Side-chain replacements in an antibody Fv against an archaeal Lrp/AsnC family transcriptional regulator

The target, possibly a single domain of the regulator: MMAIGFILITTLPGREQEVRDKLDKIKLVTSRWMLFGEYDLLARVHSDDEFSLTKCIVEEIRPIDGIADTKTLLGAEI

The starting Fv: VH: QVQLVQSGAEVKKPGASVKVSCKAFGYTFKYHYIHWVRQAPGQGLEWVGWIKPSNGRTNYAQKFQGRVTMTRDTSISTAYMELSRLRSDDTAVYYCARRIRKTHTLDIWGQGTMVTVSS VL: DIQMTQSPSSVSASVGDRVTIACRASESVLALVNWYQQRPGKAPQLLIYAGSYLHSGVPSRFSGSGSGTDFTLTINSLQPEDFATYYCQQEFSEPLTFGGGTKLEIK

Modelled complex:
């Protein structure tokens, strides 16, 4: 069963486009949006399982320089 | 060297308030949330809440809503936790801890502040 | 709130033993679980973050594993300095919650 995560991201000031461009290079990031309000970006991550989802978050998203904070929401298939 | 240094032990009576300080050294204070975690004698760890130093936003565990206030003074790199209407079951060591940026992982802990509430 | 249940609550072991500590979450937290060591009278110290990543300076005899709801901390070849209490913590969602702790005592 596939695992879906939504990652809400705040960036350091002026780093929004840099972070967006780095998210676009991540294979498991299937979509990303620029946001208005408290968060600056939303990334959707699709993976084969929860373990792979975690590895993407920890090894590919969180290390992006320019990110100030993240919040992970676990998606469910309806 | 990165460290968090807390204020000294406090003895309080029920109904009083206590304010614990947590001064940061060796890193950019405003980039890291400060969490507060308490430990009653012989017991485990209990999350109290966090403060975001850059803008002062807070989030408190439901148990402490209405009794806890977290503040900071960025000019002296110091976070504060005030707990009011103290009860005997508030007796605990109160820790401040730095959150690694981008996570909810607490990598640097203060030495702890013992707060004793006795009648 | 996500509850974290640790087992056992205590364990007696000898230097050189292999010790495994379990932690169960009441709902999936992915692999977003941290492990802390607390020596008597001291503040907790981070050992492992995000399930299996060793914090800087932590000896390789410590390892973490698991995802979803079931997690383990393993200490291979126990050393005298490892006698302490160990806590898991989920970092998936707020409120942050800790396991009840596992006290590791010298036999």
């Amino acid at each position: 069963m596939m695992a879906i995560g939504f990652i809400l991201i705040t960036t350091l000031p002026g780093r929004e486009q840099e972070v967006r461009d780095k998210l676009d290079k991540i294979k498991l990031v299937t979509s990303r949006w620029m946001l208005f309000g408290e968060y600056d970006l939303l990334a959707r991550v699709h993976s084969d399982d929860e373990f792979s989802l975690t590895k993407c978050i920890v090894e590919e998203i969180r290390p992006i320089d320019g990110i100030a904070d993240t919040k992970t929401l676990l998606g469910a298939e309806i | 060297q990165v460290q968090l240094v807390q204020s000294g032990a406090e003895v309080k009576k029920p109904g009083a308030s206590v304010k614990v300080s947590c001064k940061a050294f060796g890193y950019t204070f405003k980039y890291h949330y400060i969490h507060w975690v308490r430990q009653a004698p012989g017991q485990g760890l209990e999350w109290v809440g966090w403060i975001k130093p850059s803008n002062g936003r807070t989030n408190y565990a439901q148990k402490f809503q209405g009794r806890v206030t977290m503040t900071r003074d960025t000019s002296i790199s110091t976070a504060y936790m005030e707990l009011s209407r103290l009860r005997s079951d508030d007796t605990a060591v109160y820790y401040c801890a730095r959150r690694i940026r981008k996570t909810h992982t607490l990598d640097i802990w203060g030495q702890g502040t013992m707060v004793t509430v006795s009648s | 709130d996500i509850q974290m249940t640790q087992s056992p609550s205590s364990v007696s072991a000898s230097v050189g033993d292999r010790v495994t500590i379990a932690c169960r979450a009441s709902e999936s937290v992915l692999a977003l679980v941290n492990w802390y060591q607390q020596r008597p009278g001291k503040a907790p110290q981070l050992l492992i973050y995000a399930g299996s990543y060793l914090h800087s300076g932590v000896p390789s005899r410590f390892s973490g594993s698991g995802s979803g709801t079931d997690f383990t901390l393993t200490i291979n070849s126990l050393q005298p300095e490892d006698f302490a209490t160990y806590y898991c913590q989920q970092e998936f969602s707020e409120p942050l919650t800790f396991g009840g702790g596992t006290k590791l005592e010298i036999k």

Residues are numbered sequentially along each chain, and the antibody's are marked heavy or light. All structures and effects on binding were computed, and none was measured.

The site spanned a helix, a strand and the loop between them. In the starting model, the light chain lay along the target helix from Glu50 to Glu59 and reached target Leu74 on the strand, while light Glu91 formed a salt bridge with target Arg62 in the loop. Heavy CDR3 met that loop, and heavy Arg99 and Arg57 paired with target Asp69 and Glu38, respectively. Each round began from the running best, and replacements were carried forward only if the variant ranked better.

Round 1. Light Leu32 to Gln ranked worse than the starting design. The leucine, in CDR1, had rested against target Thr54 on the helix. The variant could not be placed reliably, but a polar amide was probably a poorer partner for the threonine's methyl group.

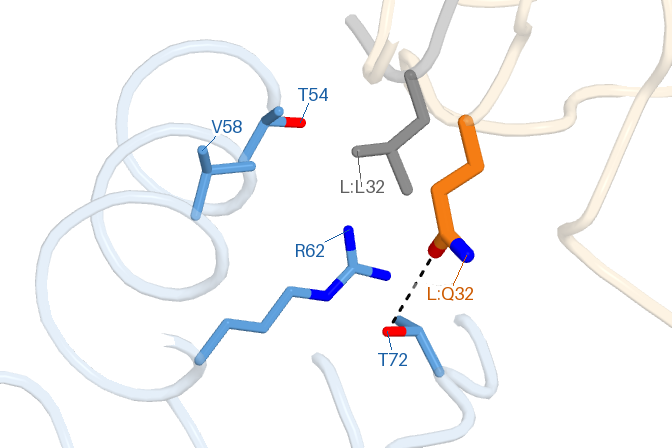
Light Leu32 to Gln near target Thr54, Val58 and Arg62, with the old side chain gray, the new one orange and target residues blue. Throughout, dashed lines are the polar contacts of just the one model drawn; the text goes by what most predictions agree on, which may be fewer bonds.

Round 2. Heavy Arg101 to Asn, together with light Glu91 to Asn, was predicted to be harmful. The arginine had only grazed target Leu12 and Ile67, whereas the glutamate had paired with target Arg62. Losing that salt bridge is a plausible cause, although there was no dependable model and the two effects could not be separated.

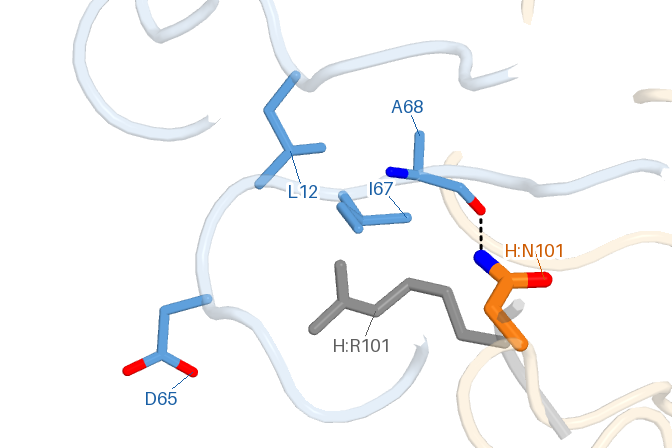
Heavy Arg101 to Asn beside target Leu12, Ile67 and Ala68.

Round 3. Light Ala31 to Val ranked worse. This CDR1 alanine had sat against target Thr54 and hydrogen-bonded to it through the backbone. The valine's position was uncertain, but a branched side chain may have hindered such a close approach to the helix.

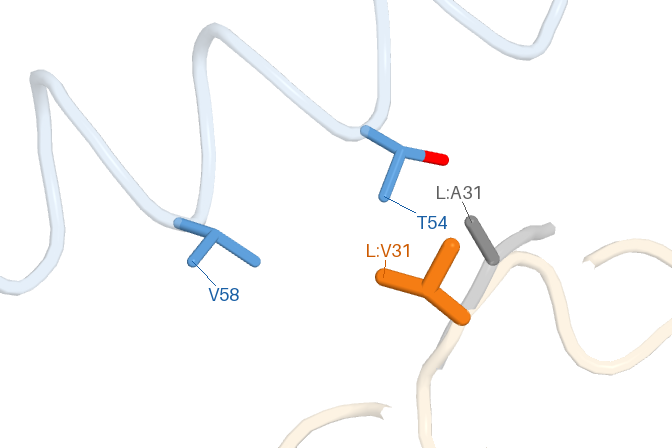
Light Ala31 to Val with target Thr54 and Val58.

Round 4. Pairing heavy Tyr33 to Phe with light Ala50 to Leu was predicted to be deleterious. The first removed the CDR1 hydroxyl that had bonded to target Asp69, and the second added bulk where light CDR2 already touched target Val58. Either could have been responsible, and no reliable complex emerged.

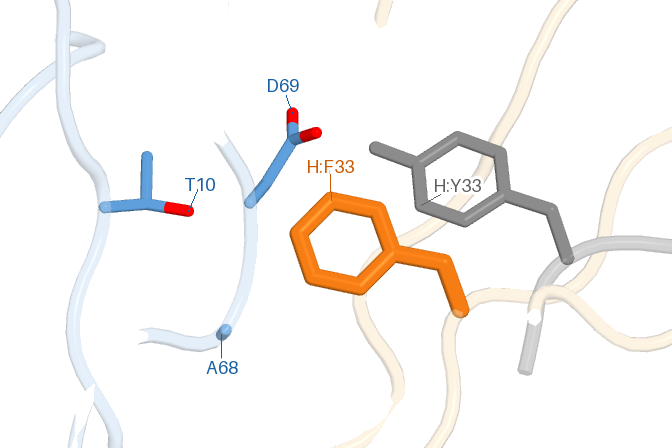
Heavy Tyr33 to Phe near target Thr10, Ala68 and Asp69.

Round 5. With heavy Lys102 to Asp and light Ala31 to Leu, the design ranked worse. The CDR3 lysine had hydrogen-bonded to the backbone of target Arg62 and Ile64 and leaned on target Ile67. A carboxylate cannot donate such bonds, and leucine may have crowded target Thr54, though the model was too uncertain to show either effect.

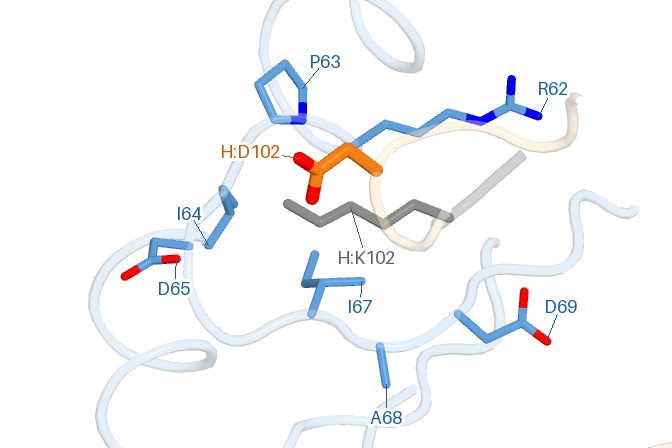
Heavy Lys102 to Asp beside target Arg62, Ile64, Asp65 and Ile67.

Round 6. Heavy Lys102 to Ile ranked far better and became the running best. Isoleucine gave up the lysine's hydrogen bonds and settled against target Pro63, whose ring suits a nonpolar partner. Heavy Thr103 lost its contact with target Arg62, but heavy Arg101 now bonded to that residue's backbone and lay against target Ile67 and Ala68. The gain may therefore have reflected a reseating of CDR3 as much as the isoleucine itself.

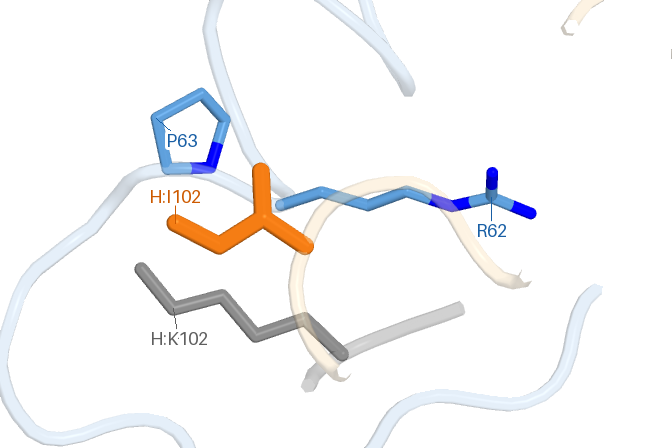
Heavy Lys102 to Ile near target Arg62 and Pro63, with the old binder superimposed on the new pose.

Round 7. Light Tyr53 to Trp plus light Phe92 to His was predicted to be strongly harmful. The tyrosine had covered target Val58 and Glu59, hydrogen-bonding to the latter, and the phenylalanine had covered target Thr72 and Leu74. No clear pose was obtained. Losing the hydroxyl on the helix, or putting a more polar ring against the strand, could explain the drop.

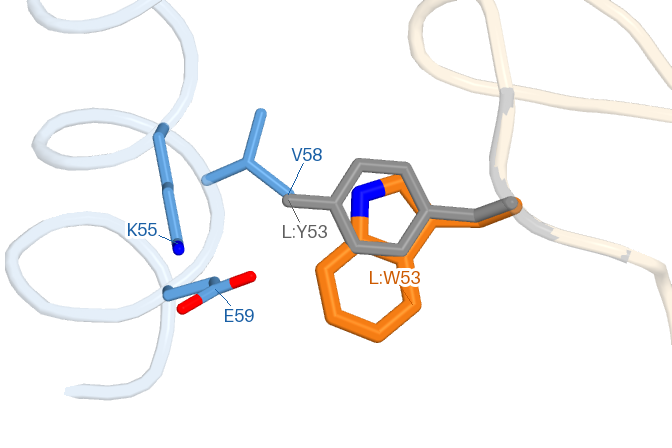
Light Tyr53 to Trp near target Lys55, Val58 and Glu59, with the variant superimposed on the earlier pose.

Round 8. Heavy Lys52 to Trp was predicted to be beneficial and was carried forward. The CDR2 lysine had made no consistent contact, whereas the indole spanned target Leu12 and Ala68. Heavy Tyr31 and Arg101 also closed on target Leu12, and heavy Arg99 gained a hydrogen bond to the backbone of target Ala68. Covering this nonpolar patch apparently outweighed the losses: heavy Tyr33's bond to target Asp69, and heavy Arg101's bond to target Arg62 and packing against target Ile67.

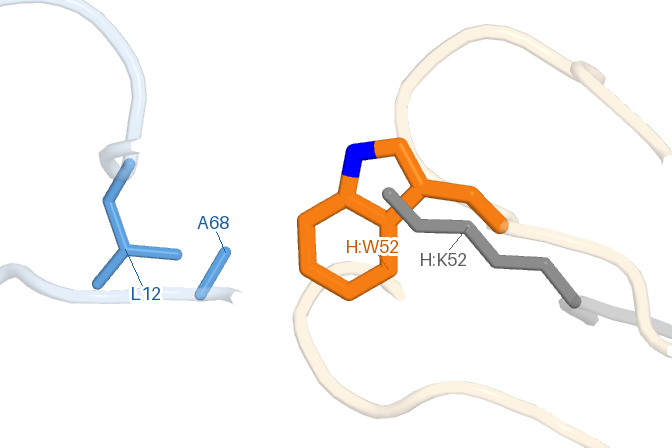
Heavy Lys52 to Trp with target Leu12 and Ala68.

Round 9. Heavy Lys30 to Thr with heavy Arg101 to Lys ranked far worse. Heavy position 30 had no stable contact before or after. The new lysine kept the arginine's contact with target Ala68 and its bond to the backbone of target Ile67, but no longer lay against target Leu12. That loss may have mattered, though it hardly explains so large a drop.

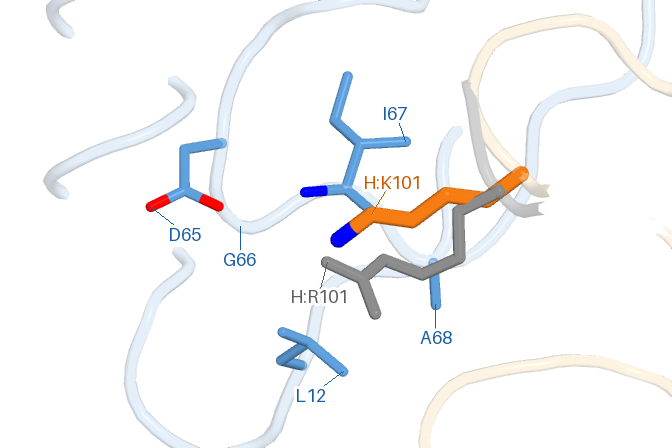
Heavy Arg101 to Lys near target Leu12, Ile67 and Ala68.

Round 10. Heavy Ile102 to Tyr and heavy His104 to Asp were together predicted to be highly deleterious. The isoleucine had met target Pro63, while the histidine had lain against target Arg62 and Thr70 and hydrogen-bonded to the arginine. The variant's placement was unresolved. Tyrosine may have been too large, or aspartate may have brought an unwelcome charge near target Asp69.

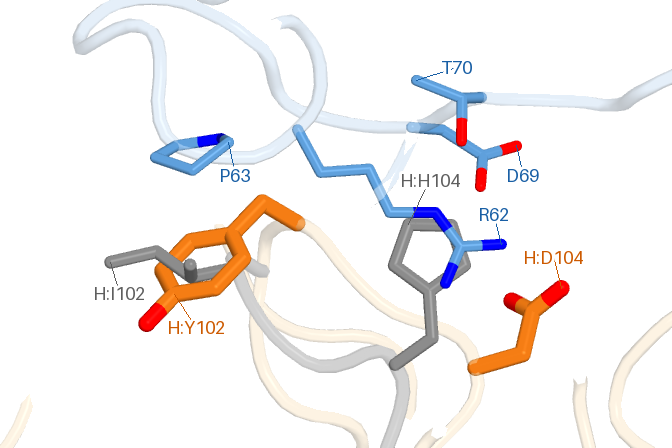
Heavy Ile102 to Tyr and His104 to Asp with target Arg62, Pro63, Asp69 and Thr70.

Round 11. The combination of heavy Ser54 to Thr and light Ala31 to Asn ranked worse. In the running best, these residues only brushed target Pro13 and Thr54, respectively, and both larger side chains made fuller contact. The contacts therefore did not explain the result.

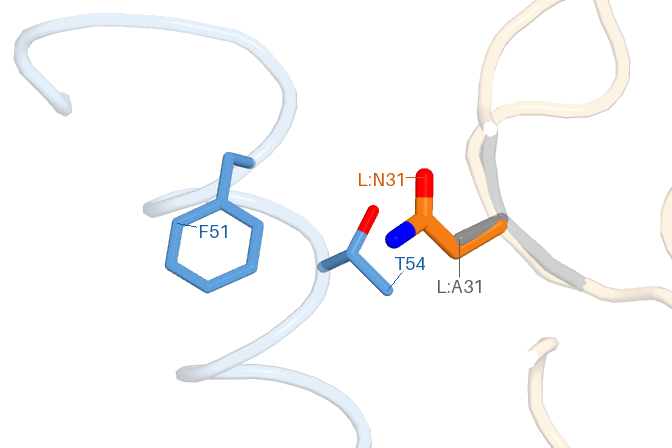
Light Ala31 to Asn beside target Phe51 and Thr54.

Round 12. Heavy Arg101 to Ser was predicted to be harmful. Serine preserved the bond to the backbone of target Ile67 and the contact with target Ala68, but fell short of target Leu12. Heavy Arg99 lost its bond to target Ala68, while heavy His104 gained one to target Thr70. This isolated replacement suggested that arginine helped both by reaching the leucine and by positioning its neighbors.

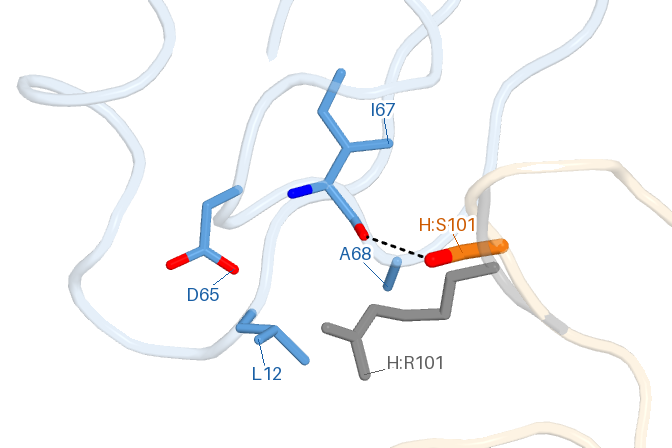
Heavy Arg101 to Ser near target Leu12, Ile67 and Ala68.

Round 13. Heavy His104 to Tyr with light Phe92 to Trp ranked far worse. Both enlarged rings already seated on the target, the histidine on Arg62 and Thr70 and the phenylalanine on Thr72 and Leu74. Crowding along the strand is a reasonable guess, with no trustworthy structure to confirm it.

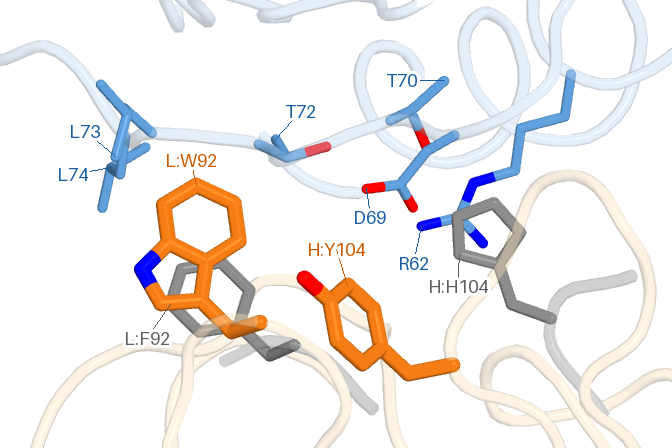
Heavy His104 to Tyr and light Phe92 to Trp with target Arg62, Thr70, Thr72 and Leu74.

Round 14. Changing heavy Trp52 to Phe and heavy Arg99 to Thr was predicted to be strongly deleterious. Threonine could not reproduce the arginine's salt bridge to target Asp69 and was probably too short to bond to the backbone of target Ala68. Phenylalanine offered less surface to target Leu12 and Ala68. The complex was poorly defined, and neither replacement could be singled out.

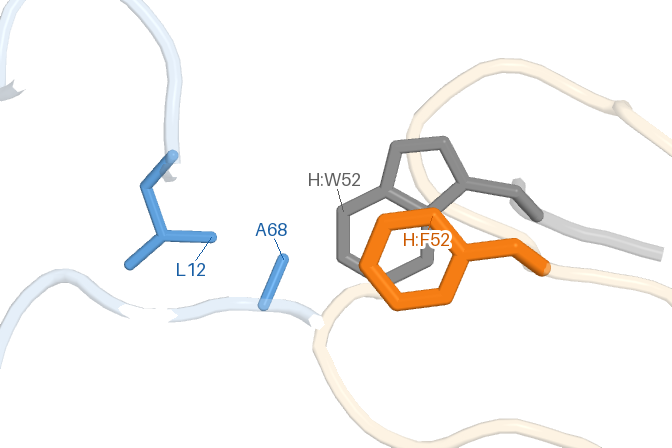
Heavy Trp52 to Phe beside target Leu12 and Ala68.

Round 15. Heavy Arg101 to Thr plus heavy Ile102 to Met ranked worse. Methionine stayed on target Pro63. Threonine touched target Ile67 and Ala68, bonding to the backbone of the latter instead of the former, and heavy His104 gained a bond to target Thr70. As with serine, the lost contact with target Leu12 may have been the cost.

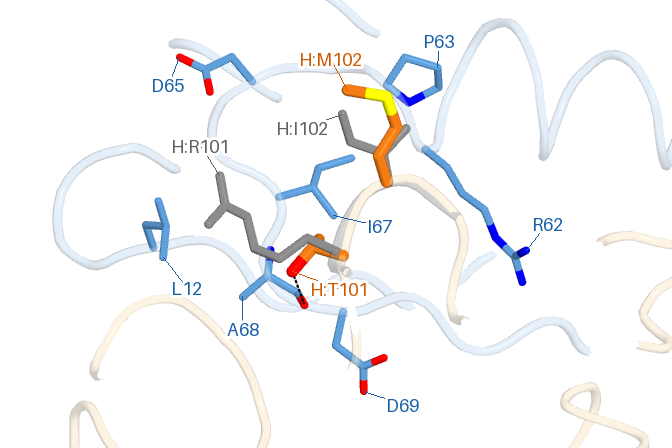
Heavy Arg101 to Thr and Ile102 to Met with target Leu12, Pro63, Ile67 and Ala68.

Round 16. Heavy Ile102 to Lys with light Tyr49 to Trp was predicted to be helpful, and both entered the running best. The restored lysine kept contact with target Pro63 and formed a salt bridge with target Asp65, which it had lacked at the start. The framework tyrosine had made no lasting contact, but tryptophan reached target Val58, and light Leu32 now met target Arg62. The charge pair, the added nonpolar cover or both could have contributed, so this did not establish lysine as better than isoleucine.

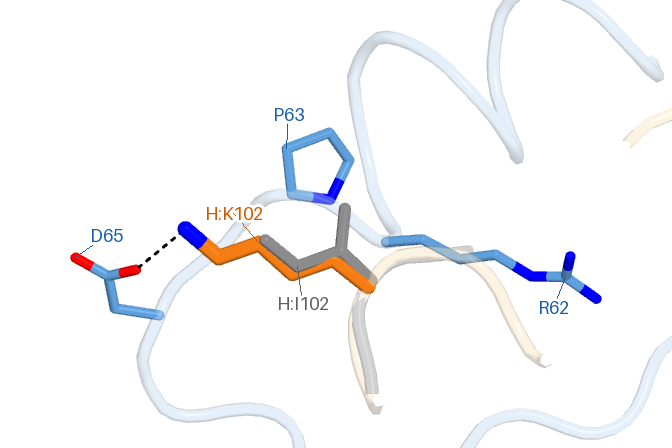
Heavy Ile102 to Lys near target Arg62, Pro63 and Asp65.

Round 17. Heavy Tyr33 to Asn with heavy Arg101 to Met ranked far worse. Asparagine lost the tyrosine's contacts with target Ala68 and Asp69, and methionine lay against target Asp69 instead of Leu12 and Ala68. Heavy Tyr31 and Trp52 both left target Leu12, the former also leaving target Pro13. New hydrogen bonds from heavy Lys102 to target Ile64 and from light Ala31 to target Thr54 apparently could not offset the uncovered patch.

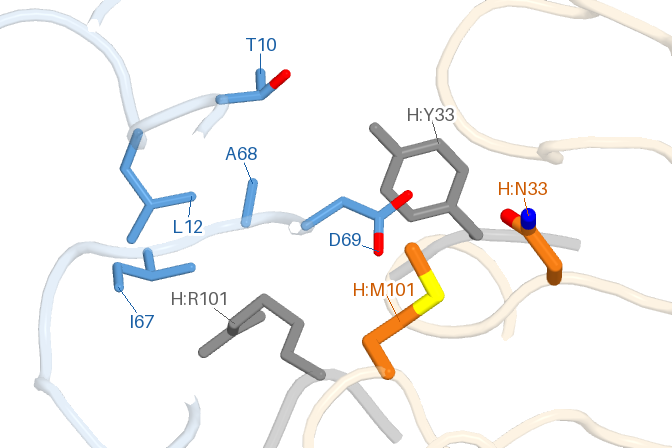
Heavy Arg101 to Met and Tyr33 to Asn with target Leu12, Ala68 and Asp69.

The best design overall came from round 16. It ranked far better than the start and had a confidently predicted interface. Because heavy position 102 had returned to lysine, its only net replacements were heavy Lys52 to Trp and light Tyr49 to Trp.

The final Fv: VH: QVQLVQSGAEVKKPGASVKVSCKAFGYTFKYHYIHWVRQAPGQGLEWVGWIWPSNGRTNYAQKFQGRVTMTRDTSISTAYMELSRLRSDDTAVYYCARRIRKTHTLDIWGQGTMVTVSS VL: DIQMTQSPSSVSASVGDRVTIACRASESVLALVNWYQQRPGKAPQLLIWAGSYLHSGVPSRFSGSGSGTDFTLTINSLQPEDFATYYCQQEFSEPLTFGGGTKLEIK

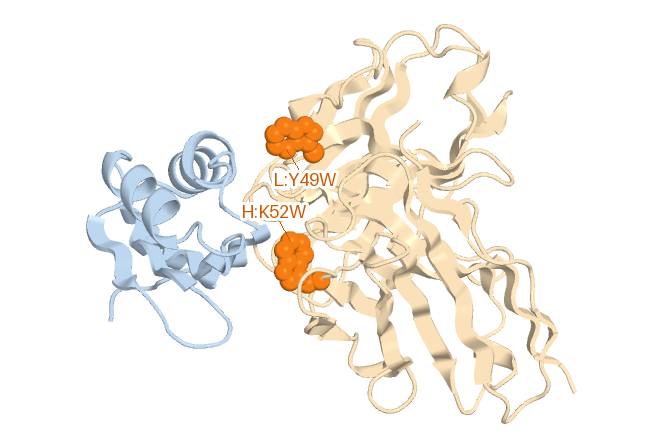
The whole final complex, with the target pale blue, the binder pale orange and side chains that differ from the start as orange spheres.

Against this target, the predictions favored broad cover of the patch formed by Leu12, Pro13 and Ala68, supplied by aromatic rings at heavy 31, 33 and 52 and a long arginine at heavy 101. Single replacements supported heavy Trp52 and Arg101 directly. They also favored keeping complementary charges, heavy Arg99 against target Asp69 and light Glu91 against target Arg62, although that evidence came from paired replacements. At heavy 102, either isoleucine or lysine served when seated on target Pro63.

Along the target helix, the preferred design had a small alanine at light 31 and a nonpolar leucine at light 32, with light Trp49, Ala50 and Tyr53 around target Val58. On the strand, it retained the rings of heavy His104 and light Phe92. The predictions argued against enlarging those rings together, adding bulk at light 31, placing acidic side chains at heavy 102 or 104, or shortening the heavy CDR3 arginines.